# Designing a minibinder against phosphatase NudJ

A histidine juts from a strand of the bacterial phosphatase NudJ, beside a proline and a stretch of largely nonpolar surface. Our 68-residue minibinder lays its second and third helices across this site. All structures and outcomes here come from computer prediction, not from laboratory measurement.

Target sequence: MAKREYPDCPRVGVGAVVVKEGRILLVQRAAEPNRGLWAIPGGSLELGETLKEGAEREVLEETGIVVNARHPVYAFDFFEKDREGKIRFHFVIVDLLADYVRGDLKAADDALDVRWLSPADLETVDLSASTAGILRHIKFHG

Starting binder: SESLEEIVDELFEELFQGGDADDPSVFVRAMNELIEYYEREGMDEEEFEELLDELVRKYQERVAEKHQ

Here is the predicted structure of the unmutated complex.
Amino acid sequence: MAKREYPDCPRVGVGAVVVKEGRILLVQRAAEPNRGLWAIPGGSLELGETLKEGAEREVLEETGIVVNARHPVYAFDFFEKDREGKIRFHFVIVDLLADYVRGDLKAADDALDVRWLSPADLETVDLSASTAGILRHIKFHG
Amino acid sequence: SESLEEIVDELFEELFQGGDADDPSVFVRAMNELIEYYEREGMDEEEFEELLDELVRKYQERVAEKHQ
């Protein structure tokens, strides 16, 4: 089983962009990387999953929301070194659009909080750099 | 014109030729080029999704072979 921290190879991760009624679904991360920052729901792609399956699973696990994942819209590298210069996290992340289907927000183990945030609400939270990037890429203006 | 499957195969052969099989920047570039192609040319969404899943699978296989 590939390790999440200090991996021996880059891992594939997925993120889900879920917009409903002018608000985007974000989670406040409970774990590193980016602990305490707000980000789109997402995580490691599991063996045997398609990109869509992984995105849908991560949204459900972290937020309680059922979505129908659509196509990818952006991919990027993410890595973070520790104080000694060793790679602690290394992901290739694929962000997908996803449509809300049903469910009520319920923050899960990997999320401290979960919210539907308007563009104005985003001024009140600290976004991860990658999430700020994808929001600019999709031109999220509310 | 060339099918997207042929494009994916060519991208993999060219981008990983002579380089490190686990080079994530090559994979990221290939993904974004295919995404841009889809957005520009407008193809069947299901076929596009299947080809992107194939790209991921091939990348994961190459990385696994390198690190065995």

Each trial makes replacements in the binder and is compared with the working design, the best one so far.

## Trial 1: Glutamine in place of Ile35

Q: Ile35, on the second helix, rests against the target's Pro72, Val73 and Tyr74. We want to at least match the working design. Does glutamine clear that bar?

A: No, it is predicted to fall short, with no reliable placement on the target. A polar amide probably suits this nonpolar patch poorly.

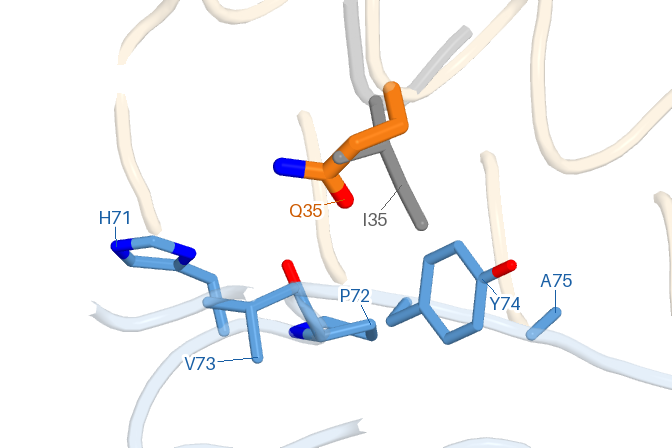
Glutamine in place of Ile35, laid onto the earlier design's pose near Pro72, Val73 and Tyr74, with the old side chain gray, the new one orange and target residues blue. In every panel, a dashed line is a polar contact in that particular model; the discussion ignores those that don't recur across predictions.

## Trial 2: Phenylalanine in place of Met31

Q: Met31, a turn earlier, touches the target's Ala75 and Val94. Would phenylalanine make a stronger or weaker binder?

A: Weaker, by prediction, and its position on the target becomes uncertain. A rigid ring may not fit where flexible methionine does.

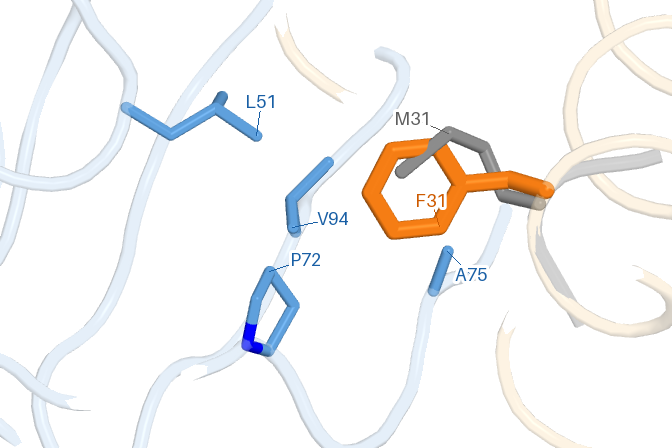
Phenylalanine in place of Met31, near the target's Ala75 and Val94.

## Trial 3: Asparagine in place of Ile35

Q: Would we regret ordering asparagine where Ile35 meets the target's Pro72, Val73 and Tyr74?

A: Probably; predicted binding gets worse, and no dependable arrangement emerges. Shortening the amide side chain does not help, which suggests that polarity is a problem.

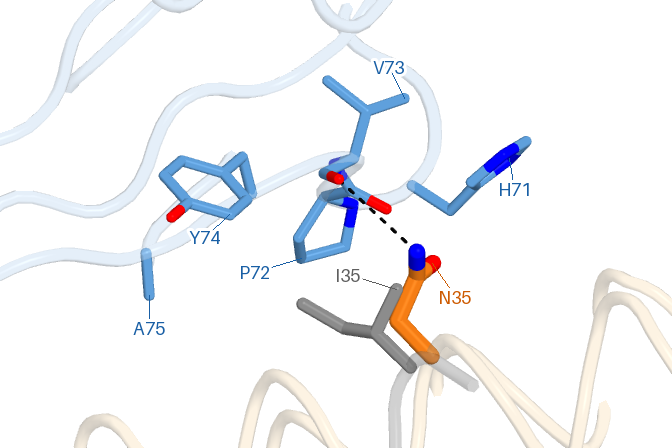
Asparagine in place of Ile35, near the target's Pro72, Val73 and Tyr74.

## Trial 4: Valine in place of Ile35

Q: Valine resembles Ile35 but has one carbon fewer to offer the same three target residues. Is it predicted to strengthen or weaken binding?

A: It is predicted to weaken it, leaving the docking in doubt. With its present neighbors, this position may need isoleucine's extra reach.

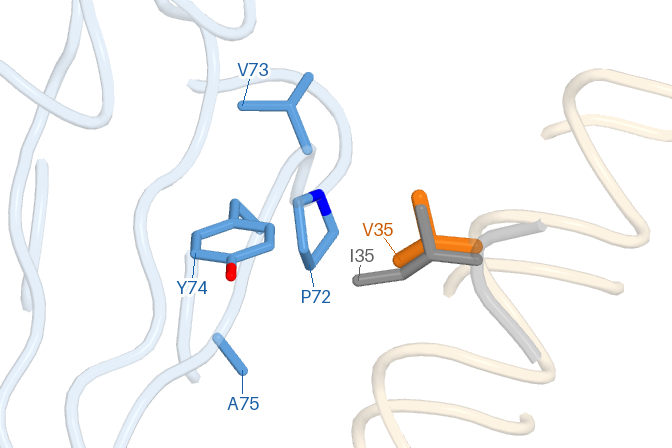
Valine in place of Ile35, near the target's Pro72, Val73 and Tyr74.

## Trial 5: Phenylalanine in place of Gln60

Q: Gln60, on the third helix, lies against the target's Val12. Is phenylalanine likely to gain or lose affinity?

A: It is expected to lose affinity. A ring beside valine sounds reasonable, but there is no trustworthy complex to explain the loss.

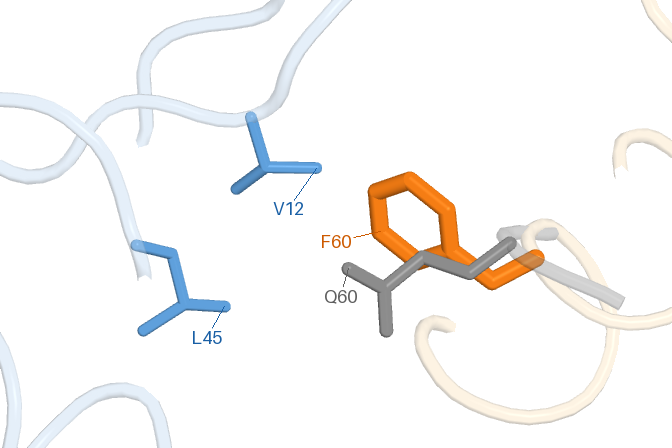
Phenylalanine in place of Gln60, near the target's Val12 and Leu45.

## Trial 6: Tyrosine in place of Glu45

Q: Glu45, early in the third helix, touches the target's His71. Does the tyrosine variant bind less well than the working design?

A: Yes, less well in the prediction, and it finds no convincing placement. Losing a negative charge near the target's Arg70 and Lys52 may be responsible.

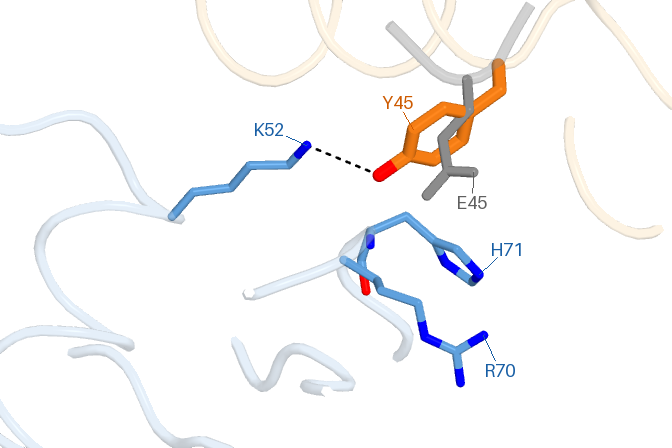
Tyrosine in place of Glu45, near the target's Lys52, Arg70 and His71.

## Trial 7: Threonine in place of Ile35, alanine of Glu45, glutamine of Glu49, tyrosine of Asp53

Q: Ile35 covers the target's Pro72 to Tyr74, and both glutamates touch its His71. Glu49 also forms a salt bridge with the target's Lys52, while Asp53 touches its Thr50 and hydrogen-bonds to its Leu51 backbone. Does this variant at least equal the working design?

A: No, it is computed to fall short, with no credible docking. Removing three acids and making position 35 more polar could each hurt. The starting binder remains the working design.

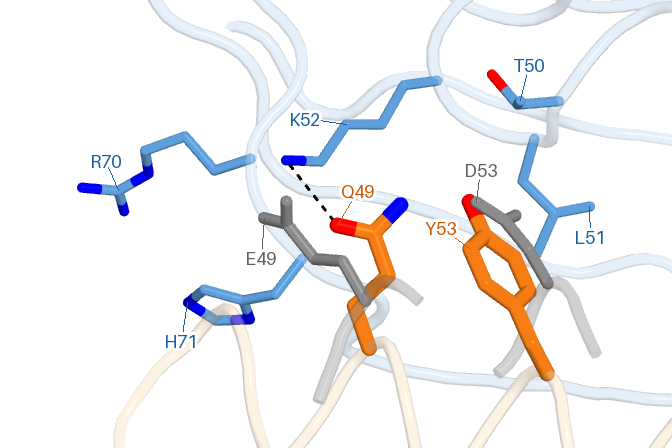
Glutamine in place of Glu49 and tyrosine in place of Asp53, near the target's Thr50, Leu51, Lys52 and His71.

## Trial 8: Alanine in place of Leu52

Q: The binder's Leu52, midway along the third helix, presses on the target's Pro72. Would you call the alanine variant stronger or weaker?

A: Far stronger, by prediction, and it becomes the working design. Ala52 still touches Pro72. The binder's Phe48 now reaches that proline too, Phe27 reaches the target's Val94, and Glu49 trades its salt bridge with Lys52 for contact with Arg70. Asn32 loses the target's Tyr74. Leucine's bulk probably kept the helices from settling closely.

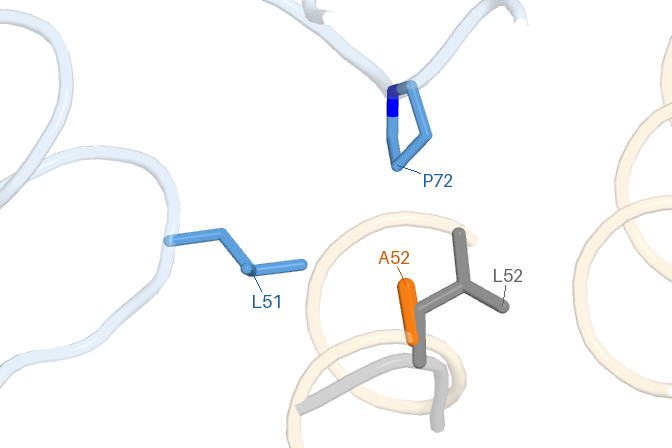
Alanine in place of Leu52, near the target's Leu51 and Pro72.

## Trial 9: Alanine in place of Val28

Q: Val28, on the second helix, touches the target's Phe76 and Asp77. Would we regret ordering alanine here?

A: Not really; predicted binding is about unchanged, so valine stays. Ala28 touches the target's Ala75 and Phe76, the binder's Ser25 backbone hydrogen-bonds to Asp77, and Met31 and Asn32 reach Pro72 and Tyr74, respectively. These gains may offset the lost bulk.

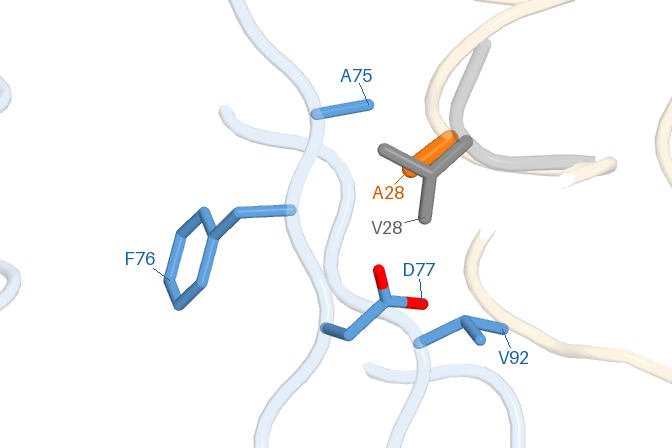
Alanine in place of Val28, near the target's Ala75, Phe76 and Asp77.

## Trial 10: Glutamine in place of Glu39, asparagine of Glu45, leucine of Phe48, tyrosine of Asp53

Q: Glu39 has no lasting target contact. Glu45 pairs with the target's Arg70 and touches its His71, Phe48 covers His71 and Pro72, and Asp53 holds Thr50 and the Leu51 backbone. Do these replacements strengthen or weaken predicted binding?

A: They weaken it greatly in the prediction and are dropped. Gln39 grazes the target's His137 and Leu48 keeps both partners, but Asn45 loses the salt bridge and Tyr53 the hydrogen bond. Those polar links are the likeliest cause, though neither is tested separately here.

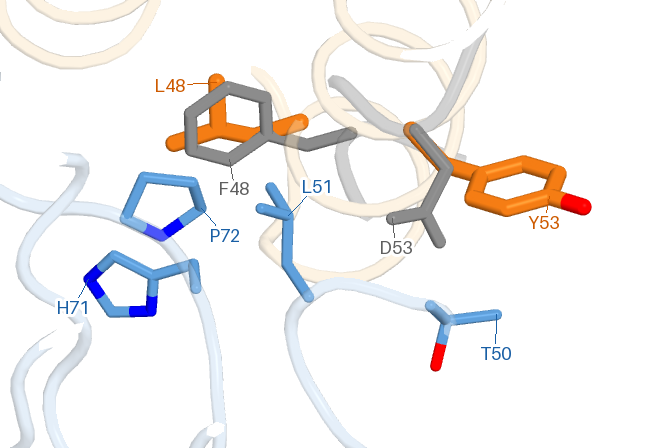
Leucine in place of Phe48 and tyrosine in place of Asp53, near the target's Thr50, Leu51, His71 and Pro72.

## Trial 11: Leucine in place of Glu39

Q: Glu39, late in the second helix, makes no consistent contact with the target. Is leucine likely to gain or lose affinity?

A: Likely neither; computed affinity holds, and glutamate stays. Leucine also finds no regular partner, so this position seems to lie outside the useful interface.

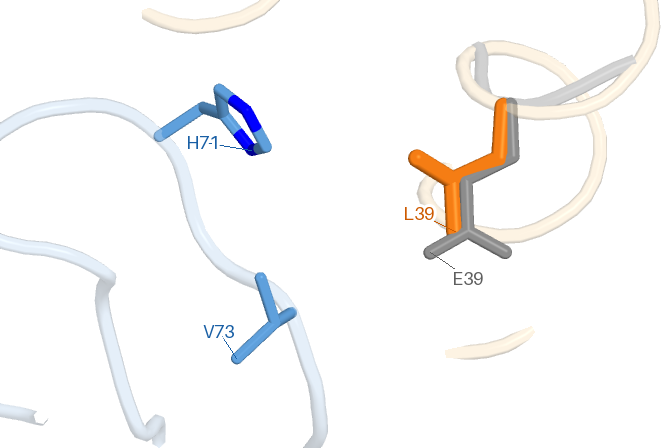
Leucine in place of Glu39, with the target's His71 and Val73.

## Trial 12: Lysine in place of Ser25

Q: Ser25, early in the second helix, has no stable contact with the target. Does the lysine variant bind less well?

A: No, it is predicted to bind better and becomes the working design. Lys25 forms a salt bridge with the target's Asp77, while the binder's Pro24 shifts from His90 to Val92 on the target. Lysine's length and positive charge probably let it use an acid that serine cannot hold.

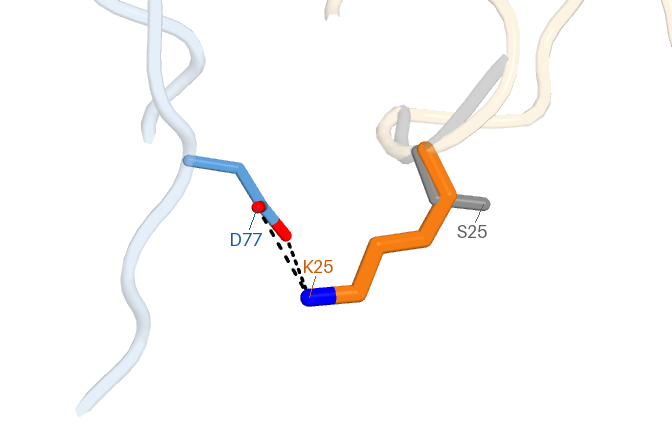
Lysine in place of Ser25, with the target's Asp77.

## Trial 13: Leucine in place of Phe27, alanine of Val28, valine of Met31, valine of Ile35

Q: Along the second helix, Phe27 touches the target's Val92 and Val94, Val28 its Phe76 and Asp77, Met31 its Pro72 and Ala75, and Ile35 its Pro72 to Tyr74. Can this smaller set match the working design?

A: Yes, it is predicted to surpass it, and all four replacements carry forward. Leu27 keeps Val92, Ala28 meets Ala75 and Phe76, Val31 adds Val94, and Val35 keeps Pro72 and Val73. The binder's Pro24 and Val56 also regain the target's His90 and Val12, respectively.

No single replacement earns the credit. Alone in earlier designs, Ala28 was neutral and Val35 unfavorable, so shrinking the whole face together may let it sit closer.

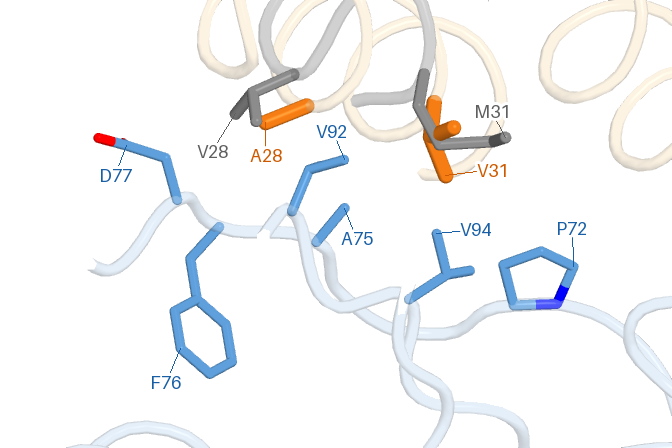
Alanine in place of Val28 and valine in place of Met31, near the target's Pro72, Ala75, Phe76 and Val94.

## Trial 14: Tyrosine in place of Glu39, isoleucine of Phe48, leucine of Glu49, leucine of Val56

Q: Glu39 now brushes the target's His137. Phe48 covers its His71 and Pro72, Glu49 its Arg70 and His71, and Val56 its Val12 and Leu51. Is this variant stronger or weaker?

A: Weaker, as modelled, so it is set aside. Tyr39 and Ile48 only skim the target, Leu49 moves to its Lys52, and Leu56 keeps the same partners. The binder's Ala52 loses Pro72. A looser fit around His71 and Pro72 may explain the decline.

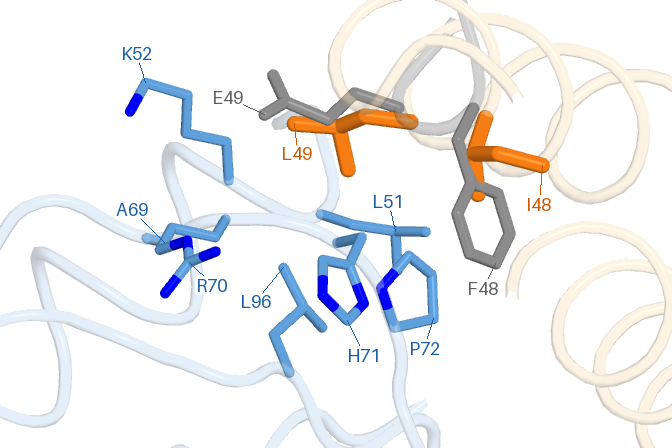
Leucine in place of Glu49 and isoleucine in place of Phe48, near the target's Lys52, Arg70, His71 and Pro72.

## Trial 15: Leucine in place of Phe48

Q: Phe48, on the third helix, lies over the target's His71 and Pro72. Would we regret ordering leucine?

A: Not really; predicted binding is comparable, and phenylalanine stays. Leu48 keeps both contacts, although the binder's Val31 loses Pro72 and Val94. A ring seems unnecessary, which points suspicion in trial 10 toward the other replacements.

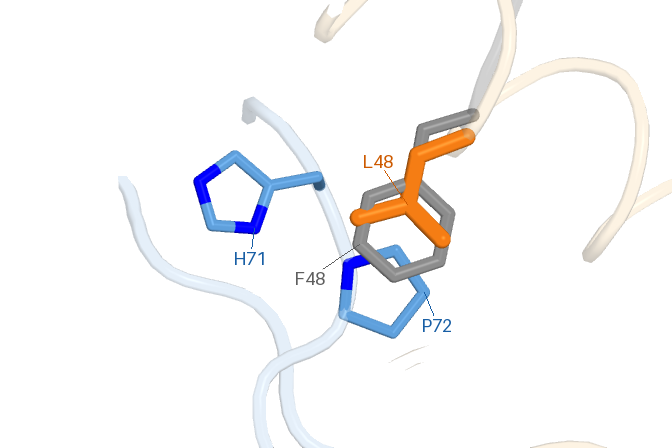
Leucine in place of Phe48, near the target's His71 and Pro72.

## Trial 16: Phenylalanine in place of Leu27, leucine of Glu39, lysine of Glu49, alanine of Val63

Q: Leu27 touches the target's Val92, Glu39 grazes its His137, Glu49 meets its Arg70 and His71, and Val63 rests on its Cys9. Will predicted binding strengthen or weaken?

A: It weakens in the prediction, and nothing carries forward. Phe27 keeps Val92, but Leu39 and Ala63 lack steady partners, and Val31 loses Pro72 and Val94. Lys49 retains its contacts while bringing a positive charge close to the target's Lys52. Repulsion and lost packing may both contribute.

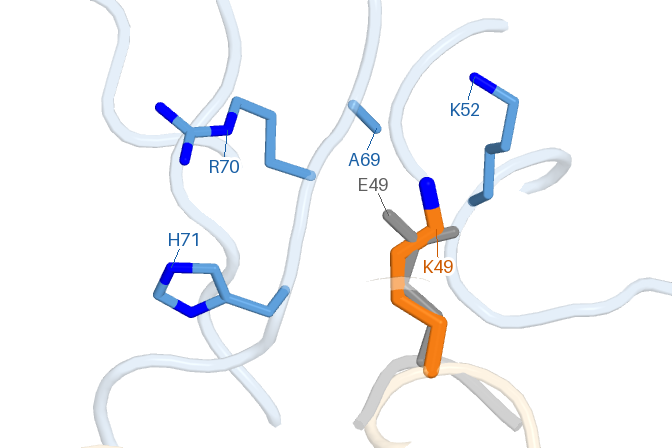
Lysine in place of Glu49, near the target's Lys52, Arg70 and His71.

## Trial 17: Glutamine in place of His67

Q: His67, at the end of the third helix, touches the target's Cys9. Is glutamine likely to gain or lose affinity?

A: Likely neither; predicted affinity holds, and histidine stays. Gln67 keeps the contact, and the binder's Pro24 picks up the target's Asp77. This edge position appears to accept either polar side chain.

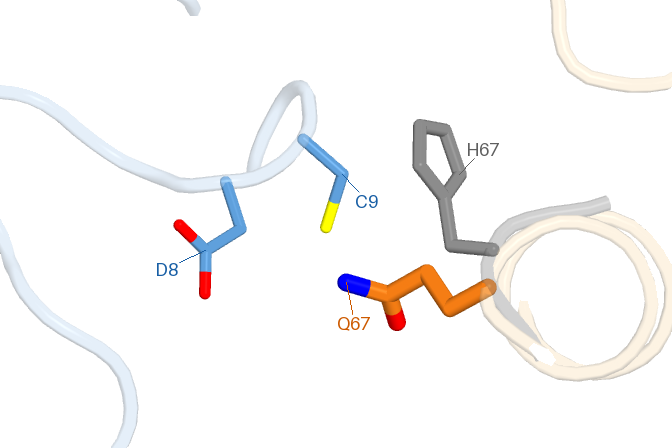
Glutamine in place of His67, near the target's Asp8 and Cys9.

## What this target wants from a binder

The best design comes from trial 13 and carries Lys25, Leu27, Ala28, Val31, Val35 and Ala52. It has a confidently modelled interface and is predicted to bind far better than the starting binder.

Final binder: SESLEEIVDELFEELFQGGDADDPKVLARAVNELVEYYEREGMDEEEFEELADELVRKYQERVAEKHQ

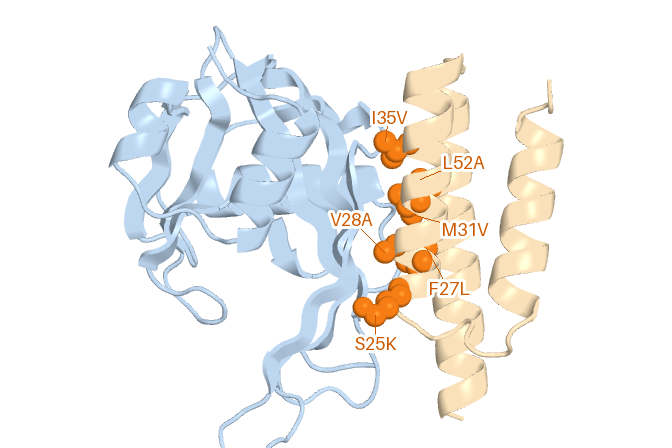
The final complex, with the target pale blue, the binder pale orange and side chains that differ from the start as orange spheres.

The predictions favor a compact, nonpolar center. Alanine at binder position 52, facing the target's Pro72, is the clearest single gain. Smaller side chains at 27, 28, 31 and 35 work as a set against the target's Pro72, Val73, Ala75, Phe76, Val92 and Val94. Either phenylalanine or leucine at 48 covers its His71 and Pro72.

Around that center, the predictions favor complementary polar groups, especially the binder's Lys25 opposite the target's Asp77. The binder's Glu45 and Glu49 near Arg70, and its Asp53 at the Leu51 backbone, also look worth keeping, though much of that evidence comes from combined replacements. Positions 39 and 67 tolerate the single replacements tried.

The predictions disfavor amides at 35, aromatic rings at 31, 45 and 60, and probably a positive charge at 49, beside the target's Lys52.